An aspartate stands at the head of a strand of valines and isoleucines, a negative charge leading into a greasy stretch. That strand, with its neighbouring strands and helices, forms the site on our target, a HicA family toxin of a type II toxin-antitoxin system from an unclassified Idiomarina.

Here is the target: MSAKQKKLDKLLERPKTMKFKDVVSVLESVGFKVYGGGNHGKAYHPEYDVVIILADPHPKKDCKKYFINQVVNLLEELGIKEISQ

And here is the starting binder, an antibody Fv: VH: QVQLVQSGAEVKKPGSSVKVSCKASGGTFSDYSISWVRQAPGQGLEWMGGIFPGLDTTNYAQKFQGRVTITADESTSTAYMELSSLRSEDTAVYYCARAIGLVRINFDSEPDYDDIWGQGTTVTVSS VL: QSALTQPASVSASPGQSITISCTGTSSDVGRLLFVSWYQQHPGKAPKLLIFDSSNRPSGVSHRFSGSKSGNTASLTISGLQAEDEADYYCASKLRKSAYVFGTGTKVTVL

Predicted structure:
């Protein structure tokens, strides 16, 4: 099992916190393209045509419960359980 | 404050085309999707398609595929919808909206939203 | 015809509660994603009441609530008031598909 797959599995468990940069890395590993300066401000999935605006992204901050839950809710709604690379 | 201002009403003949503009004022144009929604007299809302200008990506409802073209010009903060081969059933009010298809995830807070509609553009197709 | 079906009309007296359904029309529709509800008064652009199935924008009355299960979403209006007389539309992204509006529901306040 790859390091990328382990990180996705960790995120899907809905941890209390996770680094924002690690959440973005998971989004990229499942096919999102992430845009916005040096801090990630939006993500687009070309297969599903879904756009996420990642308001006030700061790559070194820990993601909190609301953010993690919303990301996981999205991944579960799309049926994403495995990395796409 | 953000506003979407659309071009004025149009009267067209069958077989022609119409191009409706939607100018955004305030806010950052490239960070949001713009959708086009129409409503024929006495009928429901109908999603036609949308564009995310920052990524220059478009998506169209199957019903309009081949007849609709949606574009955006970031330098003027304006989106356009062009509908070709007009028929009488294309008579409707056409809205642009910044609210549809956008998932906003806020760091450390509840999800947020955006609900901004243009004033609508009446297009009448008659001989 | 839309992939999302709503009842054509619902009526009730002031103070009552109503629930409007929004259902995928076939198994091919799949799960509803990012369900929103819009209110439209005659001659006006639609107004957002509910986003992401159950979230209420600021300024929208707590009398409006939403829920979703599988291919069905619901909007509940409690404490019905005269100004609630309007057309109501659900909208959803269908899985691997474009956005679609429901067929619309006319609410009449008796």
């Amino acid at each position: 099992m790859s390091a990328k797959q382990k990180k996705l599995d960790k995120l899907l468990e809905r941890p209390k916190t996770m680094k924002f940069k690690d959440v973005v890395s998971v989004l990229e590993s499942v096919g999102f393209k992430v845009y916005g300066g040096g801090n990630h401000g939006k993500a687009y999935h070309p297969e599903y045509d879904v756009v996420i605006i990642l308001a006030d992204p700061h790559p070194k901050k820990d993601c909190k419960k609301y953010f993690i839950n919303q990301v996981v809710n999205l991944l579960e709604e799309l049926g994403i359980k495995e990395i796409s690379q | 404050q953000v506003q979407l201002v659309q071009s004025g009403a149009e009267v067209k003949k069958p077989g022609s085309s119409v191009k409706v503009s939607c100018k955004a004022s305030g806010g950052t144009f490239s960070d949001y999707s713009i959708s086009w929604v129409r409503q024929a007299p006495g009928q429901g809302l109908e999603w036609m398609g949308g564009i995310f200008p920052g990524l220059d990506t478009t998506n169209y409802a199957q019903k309009f595929q081949g007849r609709v073209t949606i574009t955006a010009d970031e330098s003027t903060s304006t989106a356009y919808m062009e509908l070709s081969s007009l028929r009488s059933e294309d008579t409707a009010v056409y809205y642009c909206a910044r609210a549809i298809g956008l998932v906003r995830i806020n760091f450390d807070s509840e999800p947020d939203y955006d609900d901004i509609w243009g004033q609508g553009t009446t297009v009448t197709v008659s001989s | 015809q839309s992939a999302l079906t709503q009842p054509a009309s619902v009526s009730a007296s002031p103070g009552q509660s109503i629930t409007i359904s929004c259902t995928g029309t076939s198994s091919d529709v799949g799960r509803l994603l990012f369900v929103s509800w819009y209110q439209q008064h005659p001659g006006k652009a639609p107004k957002l009441l509910i986003f992401d199935s159950s979230n209420r924008p600021s300024g929208v009355s707590h009398r409006f609530s939403g829920s979703k299960s599988g291919n069905t979403a619901s909007l509940t209006i409690s404490g019905l008031q005269a100004e609630d007389e309007a057309d109501y539309y659900c909208a959803s992204k269908l899985r691997k598909s474009a956005y679609v509006f429901g067929t619309g529901t006319k609410v009449t306040v008796l």

Every structure and every claim about binding here comes from computed predictions, with nothing measured. Binder residues carry HC or LC, for heavy or light chain, and are numbered sequentially along each; residues without those labels are the target's.

At the start, HC V103 and HC I105 in CDR-H3 pair their backbones with the target strand at V51 and I53. CDR-H2 covers Y35, K42 and Y44, and HC N59 hydrogen-bonds to our aspartate, D49. LC R31 and LC K68 form salt bridges with E77. Each variant is built on and compared with the best design so far, the template.

We begin with HC F52→Y/D108→E/P111→N, which is predicted to be neutral. The tyrosine lies against K42 and V51 as the phenylalanine did, and HC E108 adds a backbone hydrogen bond to Y66 with no evident benefit. The template stays.

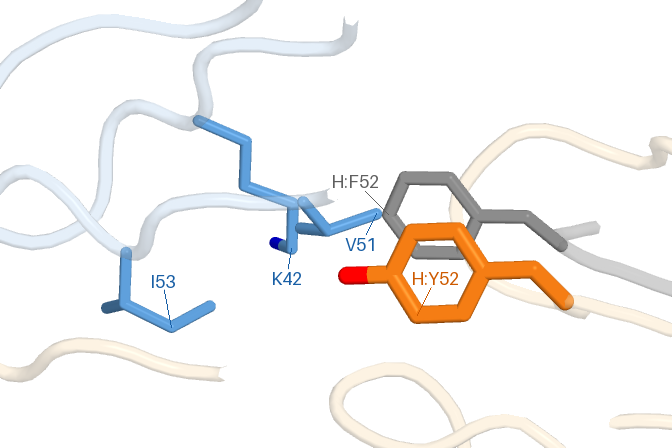
HC F52→Y beside K42, V51 and I53, with the old side chain gray, the new one orange and target residues blue. Only one of the repeated predictions is pictured each time, with dashes for its possible hydrogen bonds; the description keeps to bonds found in a majority of the models.

HC L102→F/F107→S also ranks level with the template. HC F102 keeps the contact with V51. The small serine gives up the ring's contacts with F20, K61 and C63 and settles against F67, while HC I105 loses F67 and V71.

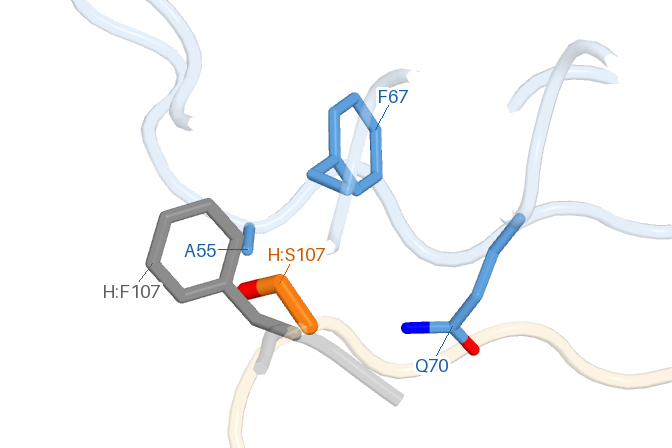
HC F107→S near A55, F67 and Q70, with the old binder laid onto the new pose.

HC I105→F/S109→Y/E110→Q ranks lower. The isoleucine nestled among I52, F67, Q70 and V71 and bonded to the backbone of I53; the phenylalanine only grazes this area. The ring may be too bulky, though HC Q110 also slips away from Y66.

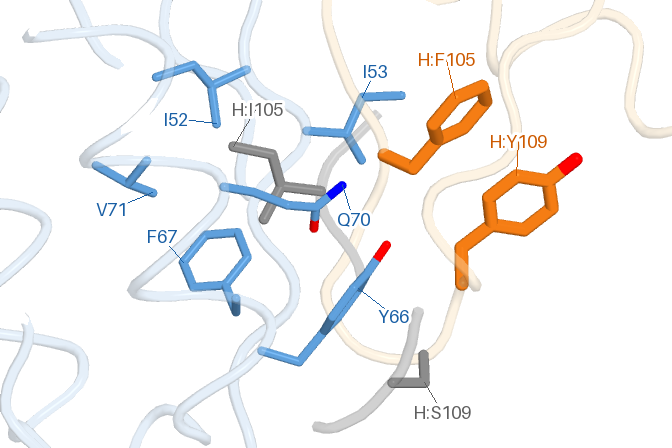
HC I105→F/S109→Y among I52, I53, Y66, F67, Q70 and V71.

HC G101→T with LC R31→G/L32→S is predicted to diminish binding. The threonine gains a hydrogen bond to D49, but glycine cannot replace the arginine's packing and salt bridge with E77. That loss plausibly outweighs the gain.

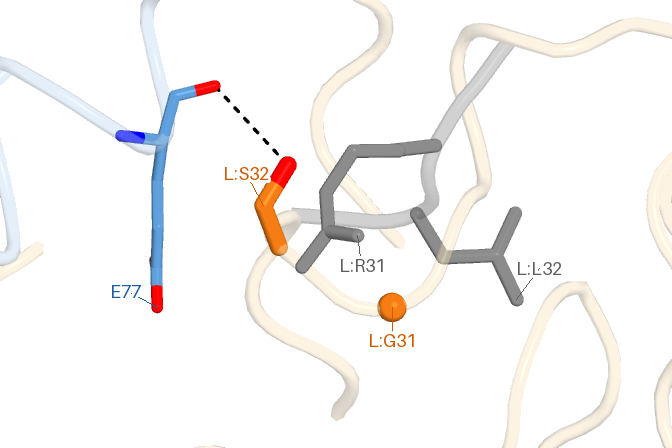
LC R31→G/L32→S beside E77, with the old binder overlaid on the new pose.

HC T57→I/R104→V/F107→S scores far above the template and replaces it. HC I57 still meets Y44 and HC V104 still meets I53, now with branched hydrocarbon side chains suited to those partners. HC S107 hydrogen-bonds to the backbones of I53 and A55 and, through its own backbone, to Y66, while HC D31 picks up H40 and I53. The same serine brought no gain earlier, so the combination may matter, perhaps with strand-favoring valine helping to extend the pairing.

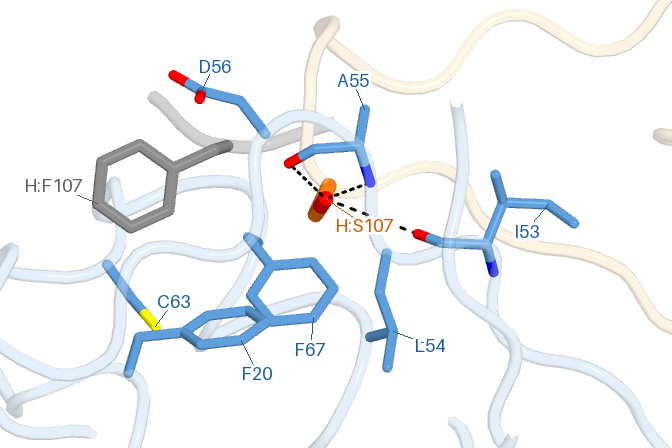
HC F107→S amid F20, I53, A55 and F67.

Next, HC F52→I/V103→L/P111→Q ranks lower. The isoleucine and leucine preserve their predecessors' contacts, but the glutamine loses the proline's hold on Q70. Salt bridges from HC D31 to K42 and from LC K93 to D49 also vanish, so the cost may be spread around.

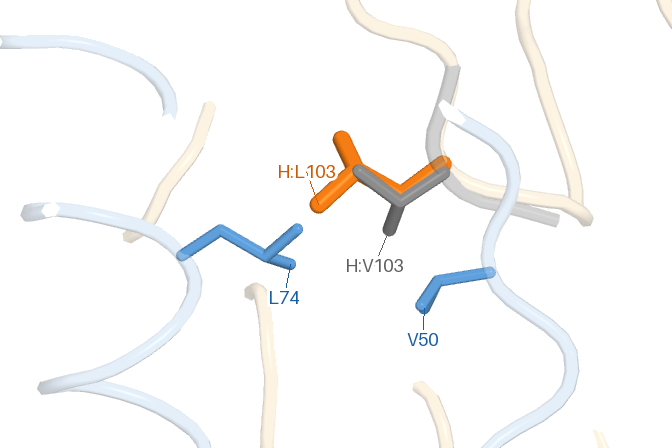
HC V103→L next to V50 and L74.

HC L102→F/S107→F is predicted to be neutral and is not kept. HC F102 trades V51 for Y44. HC F107 loses the serine's bonds to I53 and A55 but fills the space by I52, F67, Q70 and V71, partly at the expense of HC I105. Added packing may offset lost hydrogen bonds.

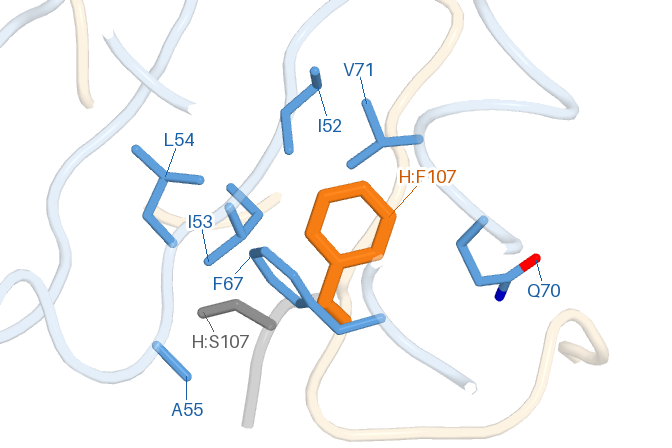
HC S107→F with I52, I53, A55, F67, Q70 and V71.

With HC D31→N/L102→I/E110→V, the ranking again hardly moves. The asparagine keeps I53 but loses H40 and the salt bridge to K42, the isoleucine lets go of V51, and the valine only brushes Y66. The contacts do not explain why these losses are tolerated.

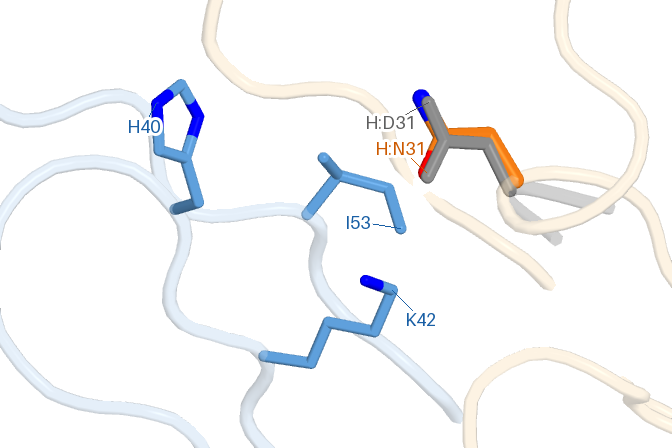
HC D31→N near H40, K42 and I53.

HC G101→P/S107→G/P111→G ranks far lower. HC G107 lacks the serine's bonds to I53 and A55, HC G111 leaves Q70, and HC I105 loses its backbone bond to V51. Glycine loosens a backbone and proline restricts it, so rearranging them probably disturbs the loop's shape.

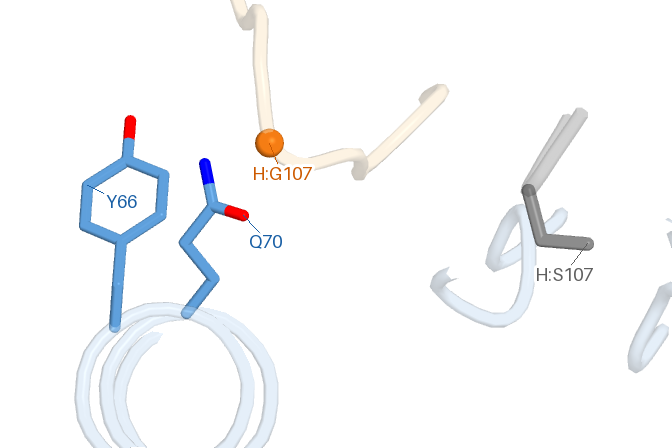
HC S107→G near Y66 and Q70, with the old binder laid onto the new pose.

HC I57→V with LC L33→V scores below the template. Each side chain is a carbon shorter. HC V57 still reaches Y44, but LC V33 loses light touches on Y48 and L78, and HC D31 parts from H40. A looser fit is a possible cause.

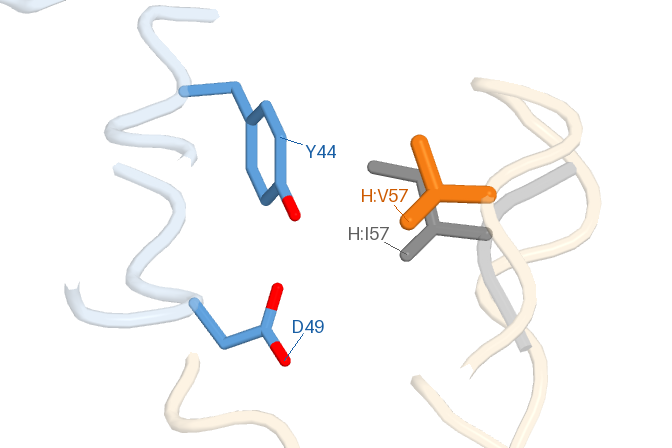
HC I57→V beside Y44 and D49.

HC I57→Q/P111→F is predicted to be strongly deleterious. The glutamine retains Y44 and even adds P46, but the phenylalanine finds no stable partner where proline met Q70, and HC D31 loses H40 and I53. A polar group against Y44, a reshaped CDR-H3, or both could be responsible.

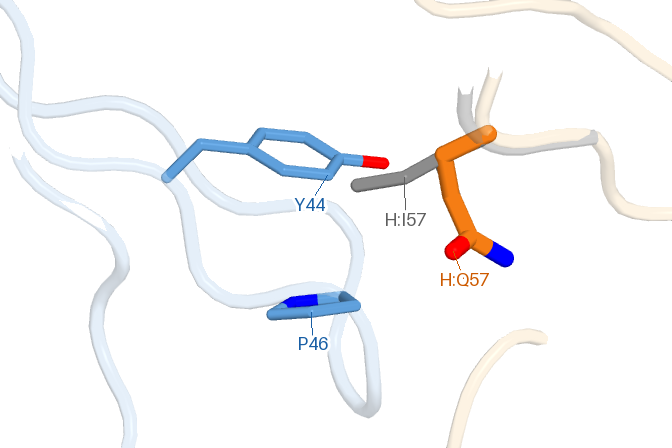
HC I57→Q by Y44 and P46, with the old binder overlaid on the new pose.

HC N59→Y/V103→L with LC K93→R ranks lower. The leucine keeps the valine's contacts, but our aspartate, D49, loses the hydrogen bond from HC N59 and the salt bridge from LC K93. The arginine bonds only to the backbone there, which suggests that the carboxylate is left short of partners.

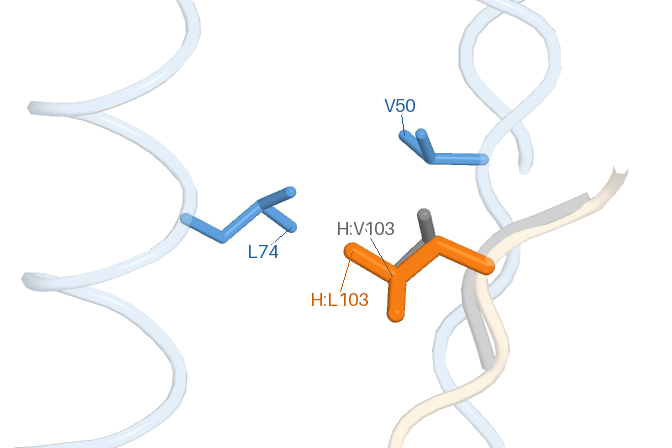
HC V103→L with V50 and L74.

HC L55→E/S109→G scores far below the template. The leucine lay across Y35, K42 and Y44, whereas glutamate keeps only Y35, and the glycine drops the backbone bond to Y66. A charge probably suits this aromatic patch poorly, though extra loop flexibility may contribute.

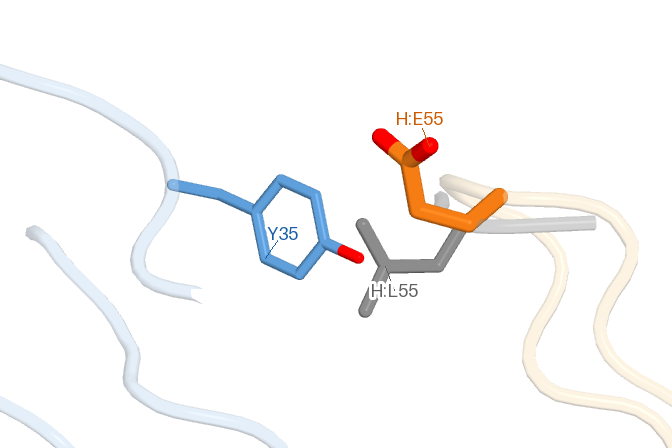
HC L55→E against Y35, with the old binder laid onto the new pose.

HC L102→F/V103→K is predicted to boost binding and becomes the template. The phenylalanine exchanges V51 for the ring of Y44 while staying on D49. The lysine keeps the backbone bond to V51 and adds one to D49, and LC R95 gains a salt bridge with E47. Earlier variants with HC F102 were neutral, so the benefit may depend on the pair.

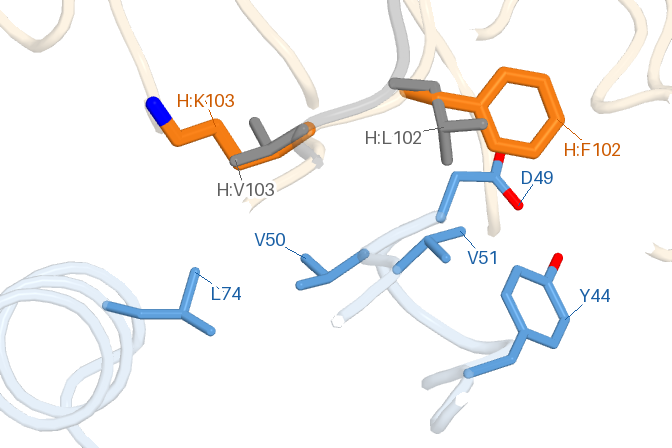
HC L102→F/V103→K among Y44, D49, V50, V51 and L74.

HC D31→N/N106→A ranks higher and is carried forward. HC N31 stays on I53 without the salt bridge to K42, and the alanine gives up packing on I53 and a backbone bond to Q70. Those losses hardly explain a gain. Elsewhere, though, HC N59 closes on D49 and HC S107 on F20, so the loops may seat better.

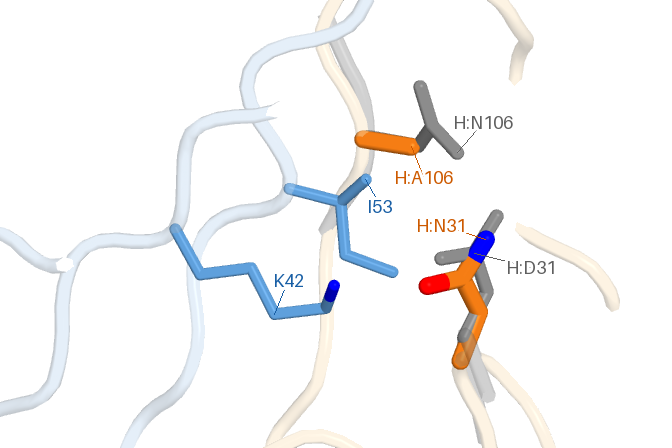
HC D31→N/N106→A near K42 and I53.

HC F102→T/A106→H is predicted to be deleterious. Threonine hydrogen-bonds to D49 but abandons Y44. Histidine gains I53, while HC I105 loses V71 and HC S107 loses F20. The new contacts apparently fail to repay the lost hydrophobic packing.

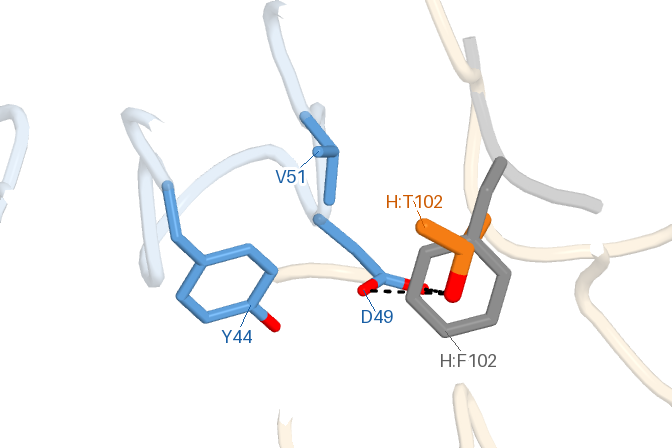
HC F102→T beside Y44, D49 and V51.

HC S109→I/P111→N scores below the template. The serine's backbone bond to Y66 goes, as does the proline's contact with Q70. HC N111 appeared in a neutral variant when the proline scarcely reached Q70, so proline may matter more once it rests there.

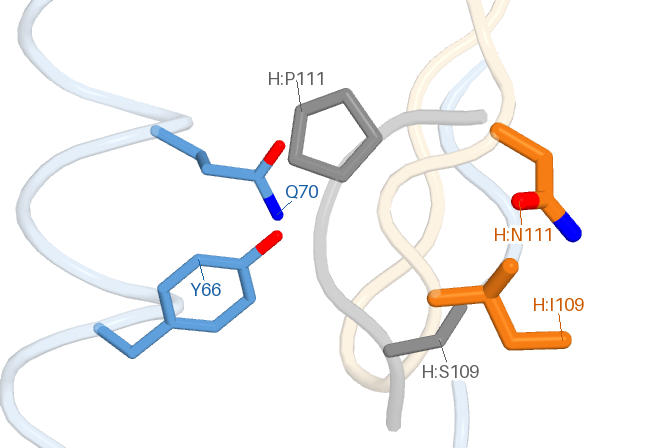
HC S109→I/P111→N next to Y66 and Q70.

HC K103→A/A106→R ranks far lower. Alanine preserves the backbone bonds to D49 and V51 but loses V50, which the lysine contacts in this template. Arginine reaches I53, while HC V104, HC I105 and HC E110 lose packing on V51, V71 and Y66, respectively. Removing bulk at one position and adding it at the other may unseat the loop.

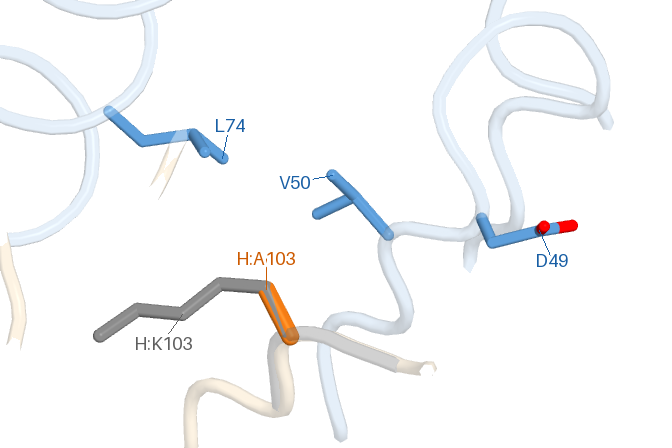
HC K103→A with D49, V50 and L74.

The best design overall therefore carries HC D31→N/T57→I/L102→F/V103→K/R104→V/N106→A/F107→S, with the light chain unchanged. It ranks far higher than the start, and its interface is predicted with confidence.

Here is its sequence: VH: QVQLVQSGAEVKKPGSSVKVSCKASGGTFSNYSISWVRQAPGQGLEWMGGIFPGLDITNYAQKFQGRVTITADESTSTAYMELSSLRSEDTAVYYCARAIGFKVIASDSEPDYDDIWGQGTTVTVSS VL: QSALTQPASVSASPGQSITISCTGTSSDVGRLLFVSWYQQHPGKAPKLLIFDSSNRPSGVSHRFSGSKSGNTASLTISGLQAEDEADYYCASKLRKSAYVFGTGTKVTVL

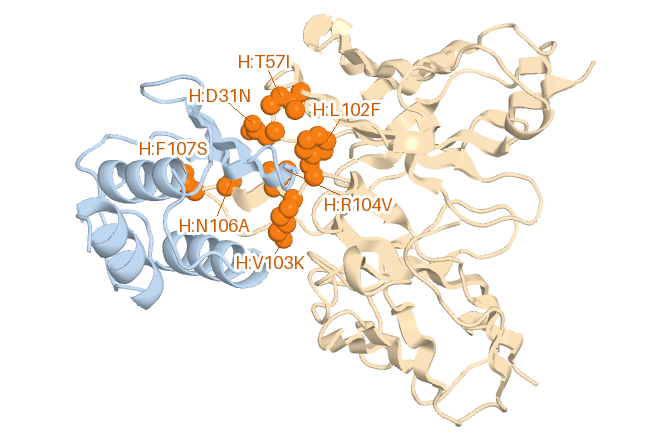
The whole final complex, target pale blue and binder pale orange, with side chains that differ from the start as orange spheres.

So what does this target want? The edits came in groups, so the lessons for single positions are inferences. Above all, the predictions favor a CDR-H3 that pairs with the strand from D49 to A55, through HC K103, HC I105 and HC S107. They favor a side chain long enough to reach V50 at HC 103, branched hydrophobic residues at HC 104 and 105, a small residue at HC 106, serine at HC 107 and 109, and proline at HC 111 against Q70.

Around that core, they favor hydrophobic cover for Y35 and Y44 from HC L55, HC I57 and HC F102, polar partners for D49 in HC N59 and LC K93, and basic residues near E77 at LC 31 and 68. They disfavor variants with an acid at HC 55, a ring at HC 105, large side chains at HC 106 or new glycines in CDR-H3, and those that strip our aspartate of its partners.